Sequence changes in an antibody Fv against a Hyphomicrobium response regulator

The target is a response regulator from Hyphomicrobium, possibly a single domain of it: MTGSDTKNPSPATVLIVEDSVLVRLAIAAYLRDCGYRVIEAASSDEGLIVLQQSATMIDILFSDADVAGALDAFSLCQWSRKNRPKTKIVMAASPKGAAVAAGKLCEEGPYLAKPYEPQAVEDYIRRLLAVQNIEESS

The starting Fv, numbered sequentially along each chain, is: VH: EVQLQQSGAELVRPGSSVKISCKGSGYTFTSYSMNWVKQRPGQGLEWIGQIFPGADVTNYNGKFKGKATLTADKSSSTAYMQLSSLTSEDSAVYFCASTNYRLDYAIPFWGQGTSVTVSS VL: DIVLTQSPASLTVSLGQRATISCRASESVNVKSYSRLHWYQQKPGQPPKLLIYRASTLYSGIPARFSGSGSRTDFTLTINPVEADDVATYYCQQYSYSLLTFGGGTKLEIK

Predicted starting complex, target first:
């Protein structure tokens, strides 16, 4: 049953949060072909449930920048950063952006140990907000 | 029918705190964000922040960090905003306002407003 | 933060004429194929009332004489024809990256 419990690590688990069925299925299939374990969520609310209930580490939260649900995508990412700090966050603003991001994950591979940067989304948001001349803003 | 019912007017002293409530009915409270908006007399609308009651996630306008604290009670479908260290600058009408992704966070539902007067 | 600049600050028009209110964003407010830019009407002593969302979509129950246009950074609210009931202050609003901002408002009066 647990063929990965020897010296071989389990593949990284990606939680994809995307309300477009066609985009979600395409990205999920692509990442599965690369060897990732993929969990699909059609809304930020489903994504939150998965993050809260996981007995296993979600290694990558792959979220559309605009998803259905009570949470927006940045608020889901904020929850994840606070409560799941080891989870890498990948955000895409378009289907093309999602395809590019999925391609980069495939290049890294599901078993390659790279330092995850849990601050990436926060740093991205902070840079966008820096236009207001605050510098040290949140 | 969606209704947001806010607590009544407050007359408070400088340096004190006040807590305003906003009870939502006619919709699923945890499926919406609750926003708070300040409006001083004769002035425009100023967003304070929001809470997502389903996840207990808050986002604040940086101007109001340390001034406002947003909480929610899912069981009573009530959102709260506490304002601390009150000054005359905090005298305003405060609205609660609810929205979600279906309207791209346009705000269709507003409370009636709560007047807070800080008397020196 | 995205700054929304409305112009003019105050506008006086005759009944039956066309009123045009501008909102300019300091950076694009587009998300996917939509502009997350919304318009409100507020009368004294009342909460704001949603008129238009996604730049151009009329909210339920709002008369067709209200319309919106624009994308990315430049947006327009048009009231045509202006009626007496339209005396109010109008606000634009955006929501990006979990931050919500309002424009400064445009006061409409009838001469």
């Amino acid at each position: 049953m647990t063929g990965s419990d020897t010296k071989n690590p389990s593949p990284a688990t990606v939680l994809i949060v995307e309300d477009s069925v066609l985009v979600r299925l395409a990205i999920a299939a692509y990442l599965r072909d690369c060897g990732y374990r993929v969990i699909e969520a059609a809304s930020s609310d489903e994504g939150l449930i998965v993050l809260q209930q996981s007995a296993t580490m979600i290694d990558i939260l792959f979220s559309d920048a605009d998803v259905a649900g009570a949470l927006d995508a940045f608020s889901l990412c904020q929850w994840s950063r606070k409560n799941r700090p080891k989870t890498k966050i990948v955000m895409a603003a378009s289907p093309k952006g999602a395809a590019v991001a999925a391609g980069k994950l495939c290049e890294e591979g599901p078993y390659l140990a790279k330092p995850y940067e849990p601050q990436a989304v926060e740093d991205y948001i902070r840079r966008l907000l820096a236009v207001q001349n605050i510098e040290e803003s949140s | 029918e969606v209704q947001l019912q806010q607590s009544g007017a407050e007359l408070v002293r400088p340096g004190s705190s006040v807590k305003i409530s906003c009870k939502g009915s006619g919709y699923t409270f945890t499926s919406y964000s609750m926003n708070w908006v300040k409006q001083r007399p004769g002035q425009g609308l100023e967003w304070i922040g929001q809470i997502f009651p389903g996840a207990d996630v808050t986002n604040y306008n940086g101007k109001f960090k340390g001034k406002a604290t947003l909480t929610a009670d899912k069981s009573s479908s009530t959102a709260y905003m506490q304002l601390s260290s009150l000054t005359s600058e905090d005298s305003a009408v405060y609205f609660c306002a609810s929205t979600n992704y279906r309207l791209d966070y346009a705000i269709p539902f507003w409370g009636q407003g709560t007047s807070v007067t800080v008397s020196s | 933060d995205i700054v929304l600049t409305q112009s003019p600050a105050s506008l006086t028009v005759s009944l039956g004429q066309r009123a045009t209110i501008s909102c300019r964003a300091s950076e694009s407010v587009n998300v996917k194929s939509y502009s997350r830019l919304h318009w409100y009407q507020q009368k004294p002593g009342q909460p704001p009332k949603l008129l238009i969302y996604r730049a151009s979509t009329l909210y339920s129950g709002i008369p067709a004489r209200f319309s919106g246009s624009g994308s990315r950074t430049d947006f327009t609210l048009t009231i045509n024809p202006v009626e007496a009931d339209d005396v109010a202050t109008y606000y634009c609003q955006q929501y990006s990256y979990s931050l919500l901002t309002f424009g400064g408002g445009t006061k409409l009066e009838i001469k």

All structures and effects described here come from computational prediction, and none has been measured.

Problem: What follows from heavy-chain V to I at position 57 and R to H at position 102, with light-chain L to M at position 100?

Solution: Predicted binding is improved, and this design becomes the incumbent. In CDR-H2, I57 keeps valine's contacts with target S75 and W79 and, one carbon larger, also reaches Q78. Heavy-chain Y101 picks up target A70. The other swapped positions have no lasting contact before or after, so fuller packing is a plausible but unisolated cause.

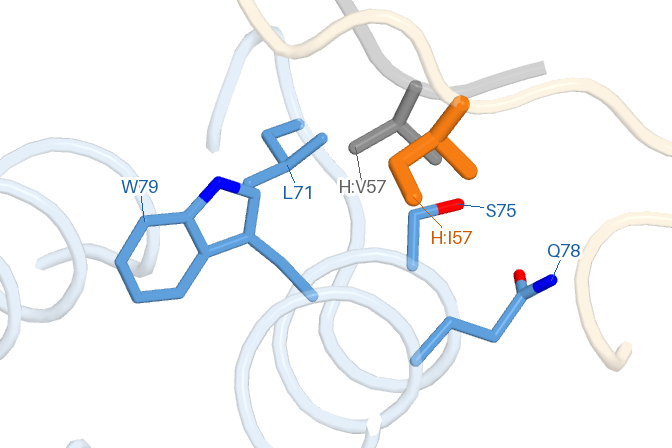
Heavy-chain V to I at position 57, old side chain gray and new orange, with target L71, S75, Q78 and W79 in blue. These views use one predicted model apiece and draw its polar contacts as dashes; a bond that most other predictions lack is treated as absent in the text.

Problem: How does the incumbent respond to heavy-chain I to S at position 57, with light-chain Y to W at position 97 and S to H at position 98?

Solution: Predicted binding is sharply reduced, and the complex cannot be modelled reliably. Serine offers little of I57's nonpolar surface to target W79. In CDR-L3, larger rings replace Y97, which lay against target F74, and S98, which hydrogen-bonded to D72. Any of these could be responsible.

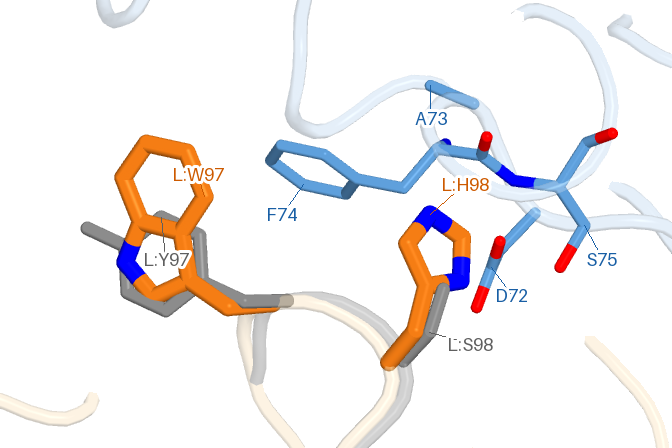
Light-chain Y to W at position 97 and S to H at position 98, overlaid on the earlier pose near target D72 and F74.

Problem: What about heavy-chain Q to R at position 50 and Y to V at position 101, with light-chain K to M at position 32?

Solution: The set is predicted to be strongly deleterious, leaving no trustworthy pose. K32 in CDR-L1 formed salt bridges with target E18, D19 and D64, which uncharged methionine cannot do. That is a likely cost, though Y101 also lay against target G69 and A70. Q50 had no regular contact.

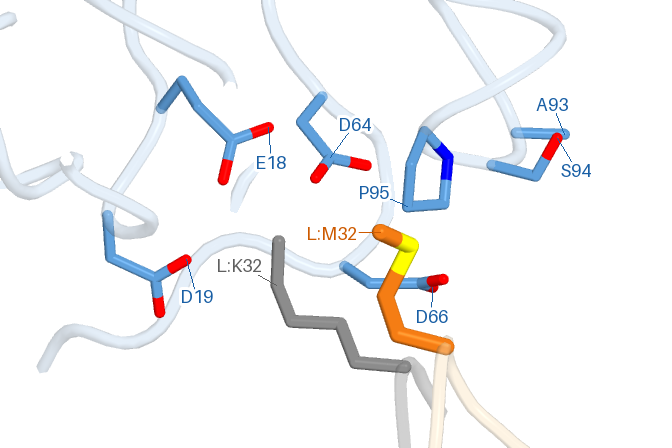
Light-chain K to M at position 32, overlaid on the earlier pose near target E18, D19 and D64.

Problem: What comes of heavy-chain G to Q at position 54 and L to G at position 103?

Solution: The modelled interaction gets stronger, and both swaps are kept. Q54 gives CDR-H2 an amide that hydrogen-bonds to target Q52, where glycine made no contact. Heavy-chain F52 and A55 gain target L48, and S33 bonds to the A70 backbone, while F52 and I57 leave S75 and I57 leaves Q78. G103 has no steady partner, though its flexibility may contribute.

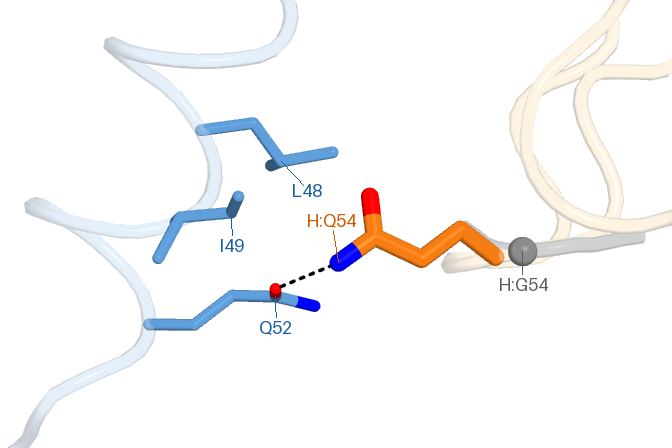
Heavy-chain G to Q at position 54, beside target L48, I49 and Q52.

Problem: This round pairs heavy-chain F to H at position 52 with light-chain S to R at position 98. What happens?

Solution: The pair is expected to reduce affinity and is dropped. F52 covered target L48, A70 and L71; the more polar histidine retains only L71, and heavy-chain A55 and I57 also lose L48. R98 reaches target F74 and Q78 but gives up serine's hydrogen bonds to D72 and S75. The new contacts apparently fail to compensate.

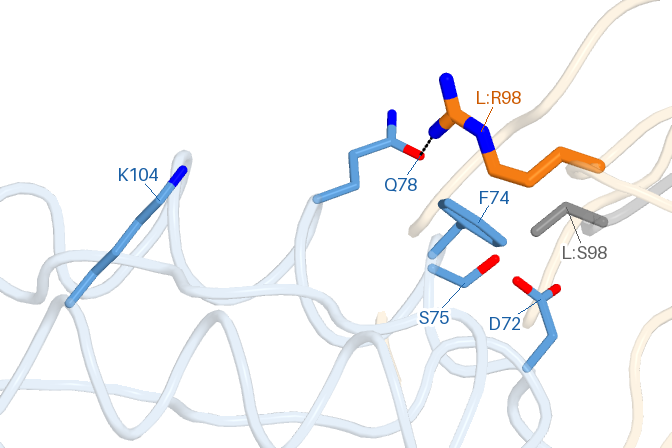
Light-chain S to R at position 98, with target D72, F74, S75 and Q78.

Problem: How do heavy-chain G to P at position 103 and light-chain S to G at position 98 fare?

Solution: They are expected to hurt binding, so the incumbent stands. Without a hydroxyl, G98 merely grazes target D72 and F74, and the hydrogen bonds are gone. Light-chain Y97 loses target V100 too. P103 has no lasting contact but could stiffen CDR-H3.

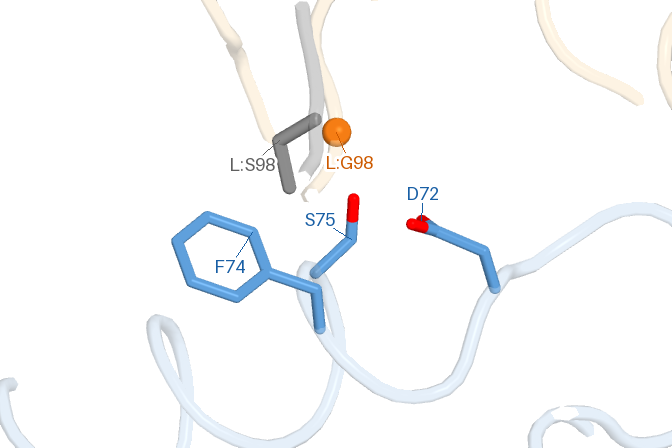
Light-chain S to G at position 98, with the old binder overlaid on the new pose near target D72, F74 and S75.

Problem: What is the effect of heavy-chain A to L at position 55, with light-chain V to T at position 31 and Y to R at position 97?

Solution: The modelled interaction gets much weaker, with no dependable placement. Y97 rested on target F74, G97 and V100, a nonpolar patch that probably suits a ring better than a charge. Leucine might also crowd the spot where A55 met target L48, and threonine alters V31's contact with D66.

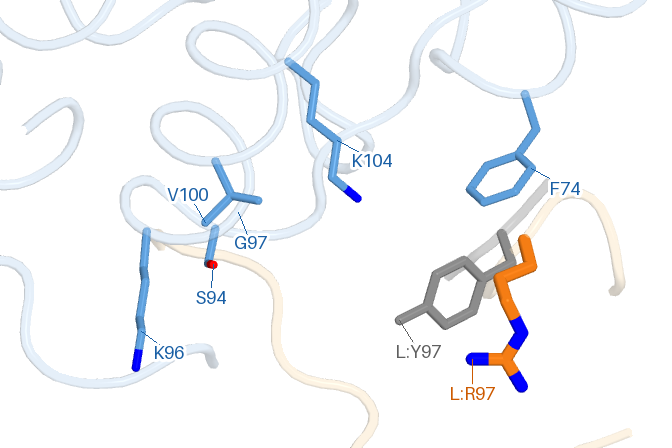
Light-chain Y to R at position 97, with target F74, G97, V100 and K104.

Problem: What results from heavy-chain S to V at position 31, A to E at position 106 and P to N at position 108?

Solution: These swaps are expected to enhance affinity and join the incumbent. Their own contacts do not explain it: position 31 still only brushes target A70, and the others have no steady partner. CDR-H3 may settle differently, since G103 now makes a backbone hydrogen bond with target G69, and heavy-chain F52 and Y101 reach D45. Heavy-chain S33 loses its bond to target A70, and Y105 its bonds to G69 and D72.

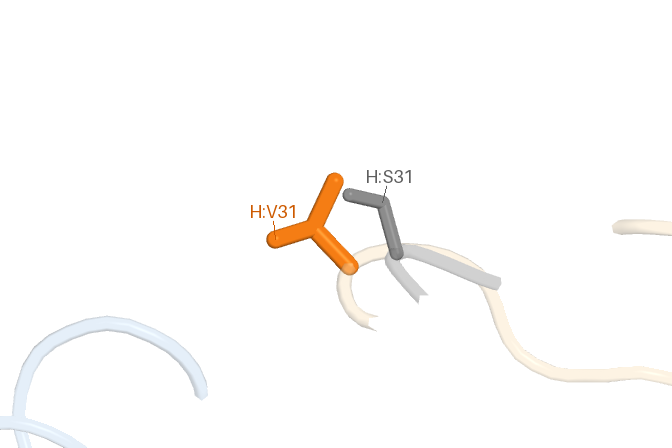
Heavy-chain S to V at position 31, with no target residue near enough to draw.

Problem: Where do heavy-chain N to D at position 59 and Y to W at position 105 lead?

Solution: Predicted binding is greatly reduced, and no convincing complex emerges. Y105 hydrogen-bonded to the backbone of target V67 and L71 while nestling against A68, G69, A70 and D72; bulkier tryptophan lacks its hydroxyl. Aspartate puts a negative charge where N59 bonded to target S75, which may be unwelcome with D72 nearby.

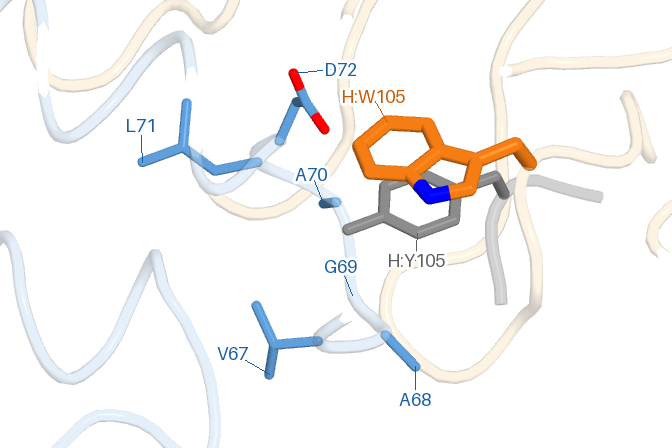
Heavy-chain Y to W at position 105, beside target V67 through D72.

Problem: What do heavy-chain I to P at position 57 and light-chain E to D at position 27 do?

Solution: They are expected to hurt binding badly, and the pose becomes uncertain. I57 by now touches target L48, L71 and W79, and proline could both shrink that contact and distort CDR-H2. Aspartate keeps E27's charge but may be too short for its salt bridge with target K96.

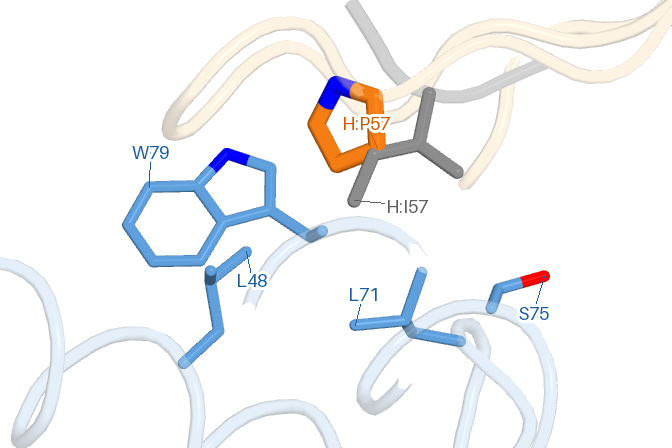
Heavy-chain I to P at position 57, with target L48, L71, S75 and W79.

Problem: How does the design take heavy-chain F to Y at position 52 and Y to G at position 105?

Solution: The modelled interaction gets weaker. Y52 preserves phenylalanine's contacts with target D45, L48, A70 and L71. G105, however, loses all of tyrosine's hold on the target loop, and heavy-chain D104 leaves target A68. The missing side chain at 105 is the likelier cause.

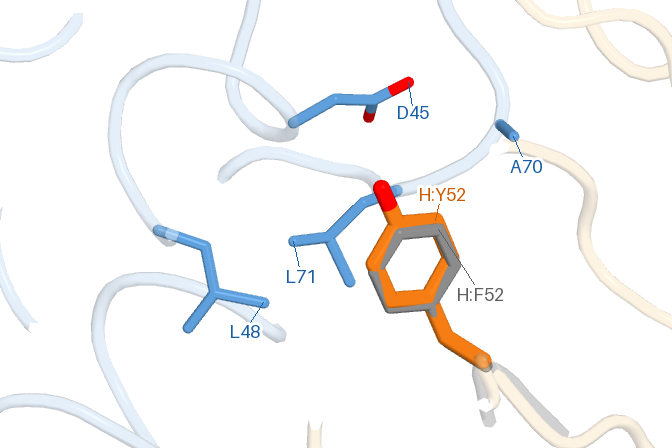
Heavy-chain F to Y at position 52, with target D45, L48, A70 and L71.

Problem: What happens with heavy-chain F to L at position 52 and Y to W at position 105, plus light-chain E to V at position 27?

Solution: This round is predicted to be highly deleterious. L52 keeps only target L71, and V27 cannot form the K96 salt bridge. W105 still lies along the target loop but trades the V67 and L71 backbone bonds for one to G69. Heavy-chain N59 also loses target S75, so the damage looks distributed.

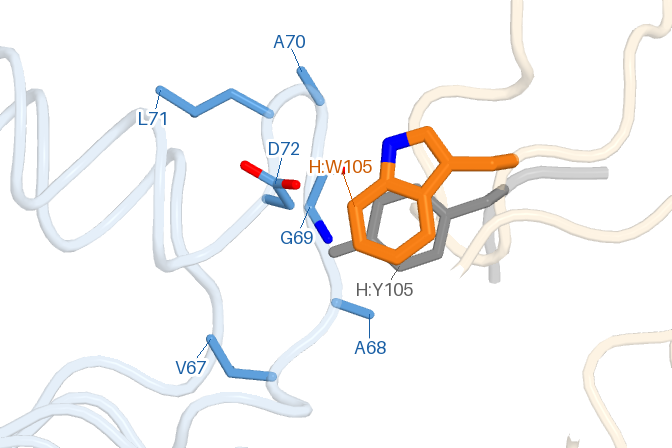
Heavy-chain Y to W at position 105, alongside target V67, G69, L71 and D72.

Problem: What of heavy-chain N to D at position 59, with light-chain K to Y at position 32 and Y to V at position 34?

Solution: A large drop in affinity is expected, and no pose is credible. Tyrosine, like methionine earlier, cannot supply K32's charge to target E18, D19 and D64. D59 again replaces the amide that bonded to target S75. Y34 only skimmed target D66 and A68, so it seems a lesser suspect.

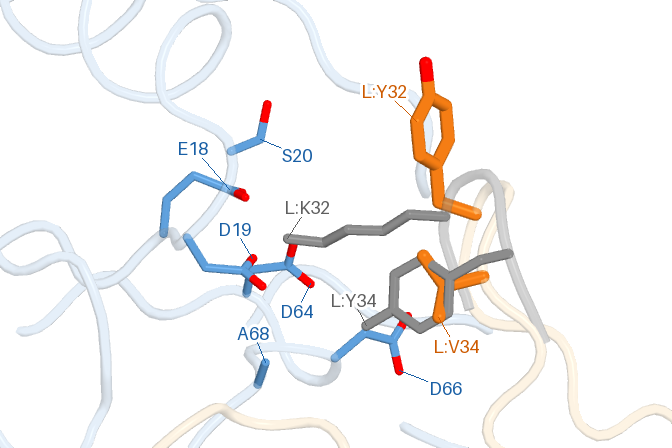
Light-chain K to Y at position 32 and Y to V at position 34, overlaid on the earlier pose near target E18, D19, D64 and D66.

Problem: What follows heavy-chain N to L at position 100 and Y to T at position 101, with light-chain S to G at position 98?

Solution: Predicted binding is much reduced, and the Fv shifts on the target. L100 loses asparagine's faint contact with target G69 and A70, T101 no longer reaches D45, and G98 lacks the D72 hydrogen bond. Heavy-chain F52 leaves target D45, L48 and A70, suggesting that the disturbance spreads to CDR-H2.

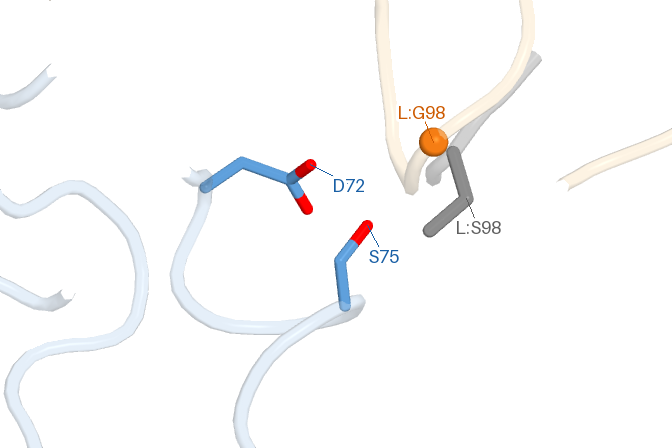
Light-chain S to G at position 98, with the old binder overlaid on the new pose near target D72 and S75.

Problem: How do heavy-chain V to T at position 31 and light-chain R to T at position 36 and Y to P at position 95 turn out?

Solution: The modelled interaction is far weaker and its geometry unresolved. R36 hydrogen-bonded to the target D66 backbone, probably beyond threonine's reach, and proline cannot reproduce Y95's bond to D72. Heavy-chain V31 hardly met the target, so the light-chain swaps look more costly.

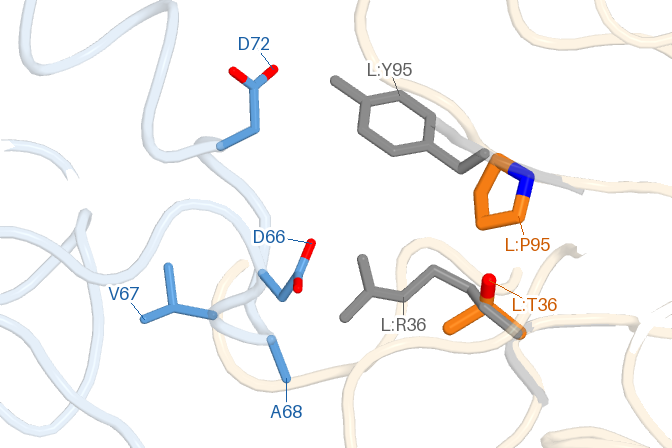
Light-chain Y to P at position 95 and R to T at position 36, overlaid on the earlier pose near target D66 and D72.

Problem: What comes of heavy-chain F to P at position 52 and Y to H at position 101, with light-chain Y to F at position 97?

Solution: The swaps are expected to reduce affinity severely, and no reliable complex forms in the model. Proline removes the ring spanning target D45, L48, A70 and L71, perhaps the largest loss. H101 changes another D45 contact. F97 keeps a ring that could suit target F74 and V100, but its own effect is hidden.

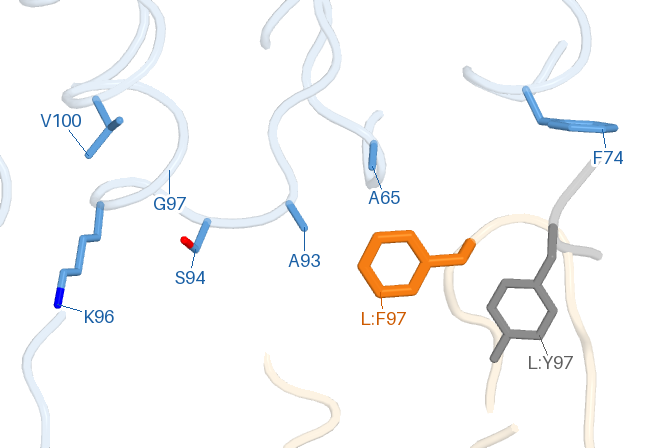
Light-chain Y to F at position 97, with target F74, K96, G97 and V100.

The best design is the incumbent from round 8, which carries the swaps of rounds 1, 4 and 8. Its predicted binding is greatly improved over the start, with moderate confidence in the interface: VH: EVQLQQSGAELVRPGSSVKISCKGSGYTFTVYSMNWVKQRPGQGLEWIGQIFPQADITNYNGKFKGKATLTADKSSSTAYMQLSSLTSEDSAVYFCASTNYHGDYEINFWGQGTSVTVSS VL: DIVLTQSPASLTVSLGQRATISCRASESVNVKSYSRLHWYQQKPGQPPKLLIYRASTLYSGIPARFSGSGSRTDFTLTINPVEADDVATYYCQQYSYSLMTFGGGTKLEIK

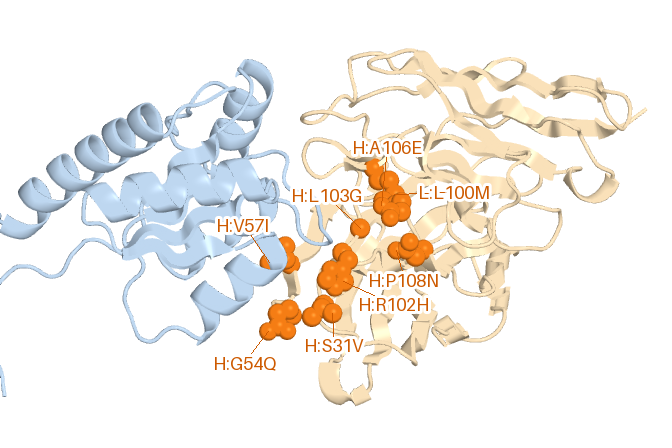
The final complex, target pale blue and binder pale orange, with side chains that differ from the start as orange spheres.

No swap was tested alone, so the preferences are inferred. On the heavy chain, the predictions favor an aromatic ring at 52 and isoleucine at 57 against the target's nonpolar L48, L71 and W79 patch, and neutral amides at 54 and 59 for target Q52 and S75. They favor tyrosine at 101 by target D45, and glycine at 103 and tyrosine at 105 for the backbone of the V67 to D72 loop.

On the light chain, they favor lysine at 32 for the target's acidic E18, D19 and D64, arginine at 36 for D66, and glutamate at 27 for K96. Hydroxyls at 95 and 98 suit target D72, and tyrosine at 97 suits F74 and V100. The predictions argue against removing these charges and hydroxyls, putting proline at heavy-chain 52 or 57, placing an acid at heavy-chain 59, or either shrinking or enlarging heavy-chain Y105.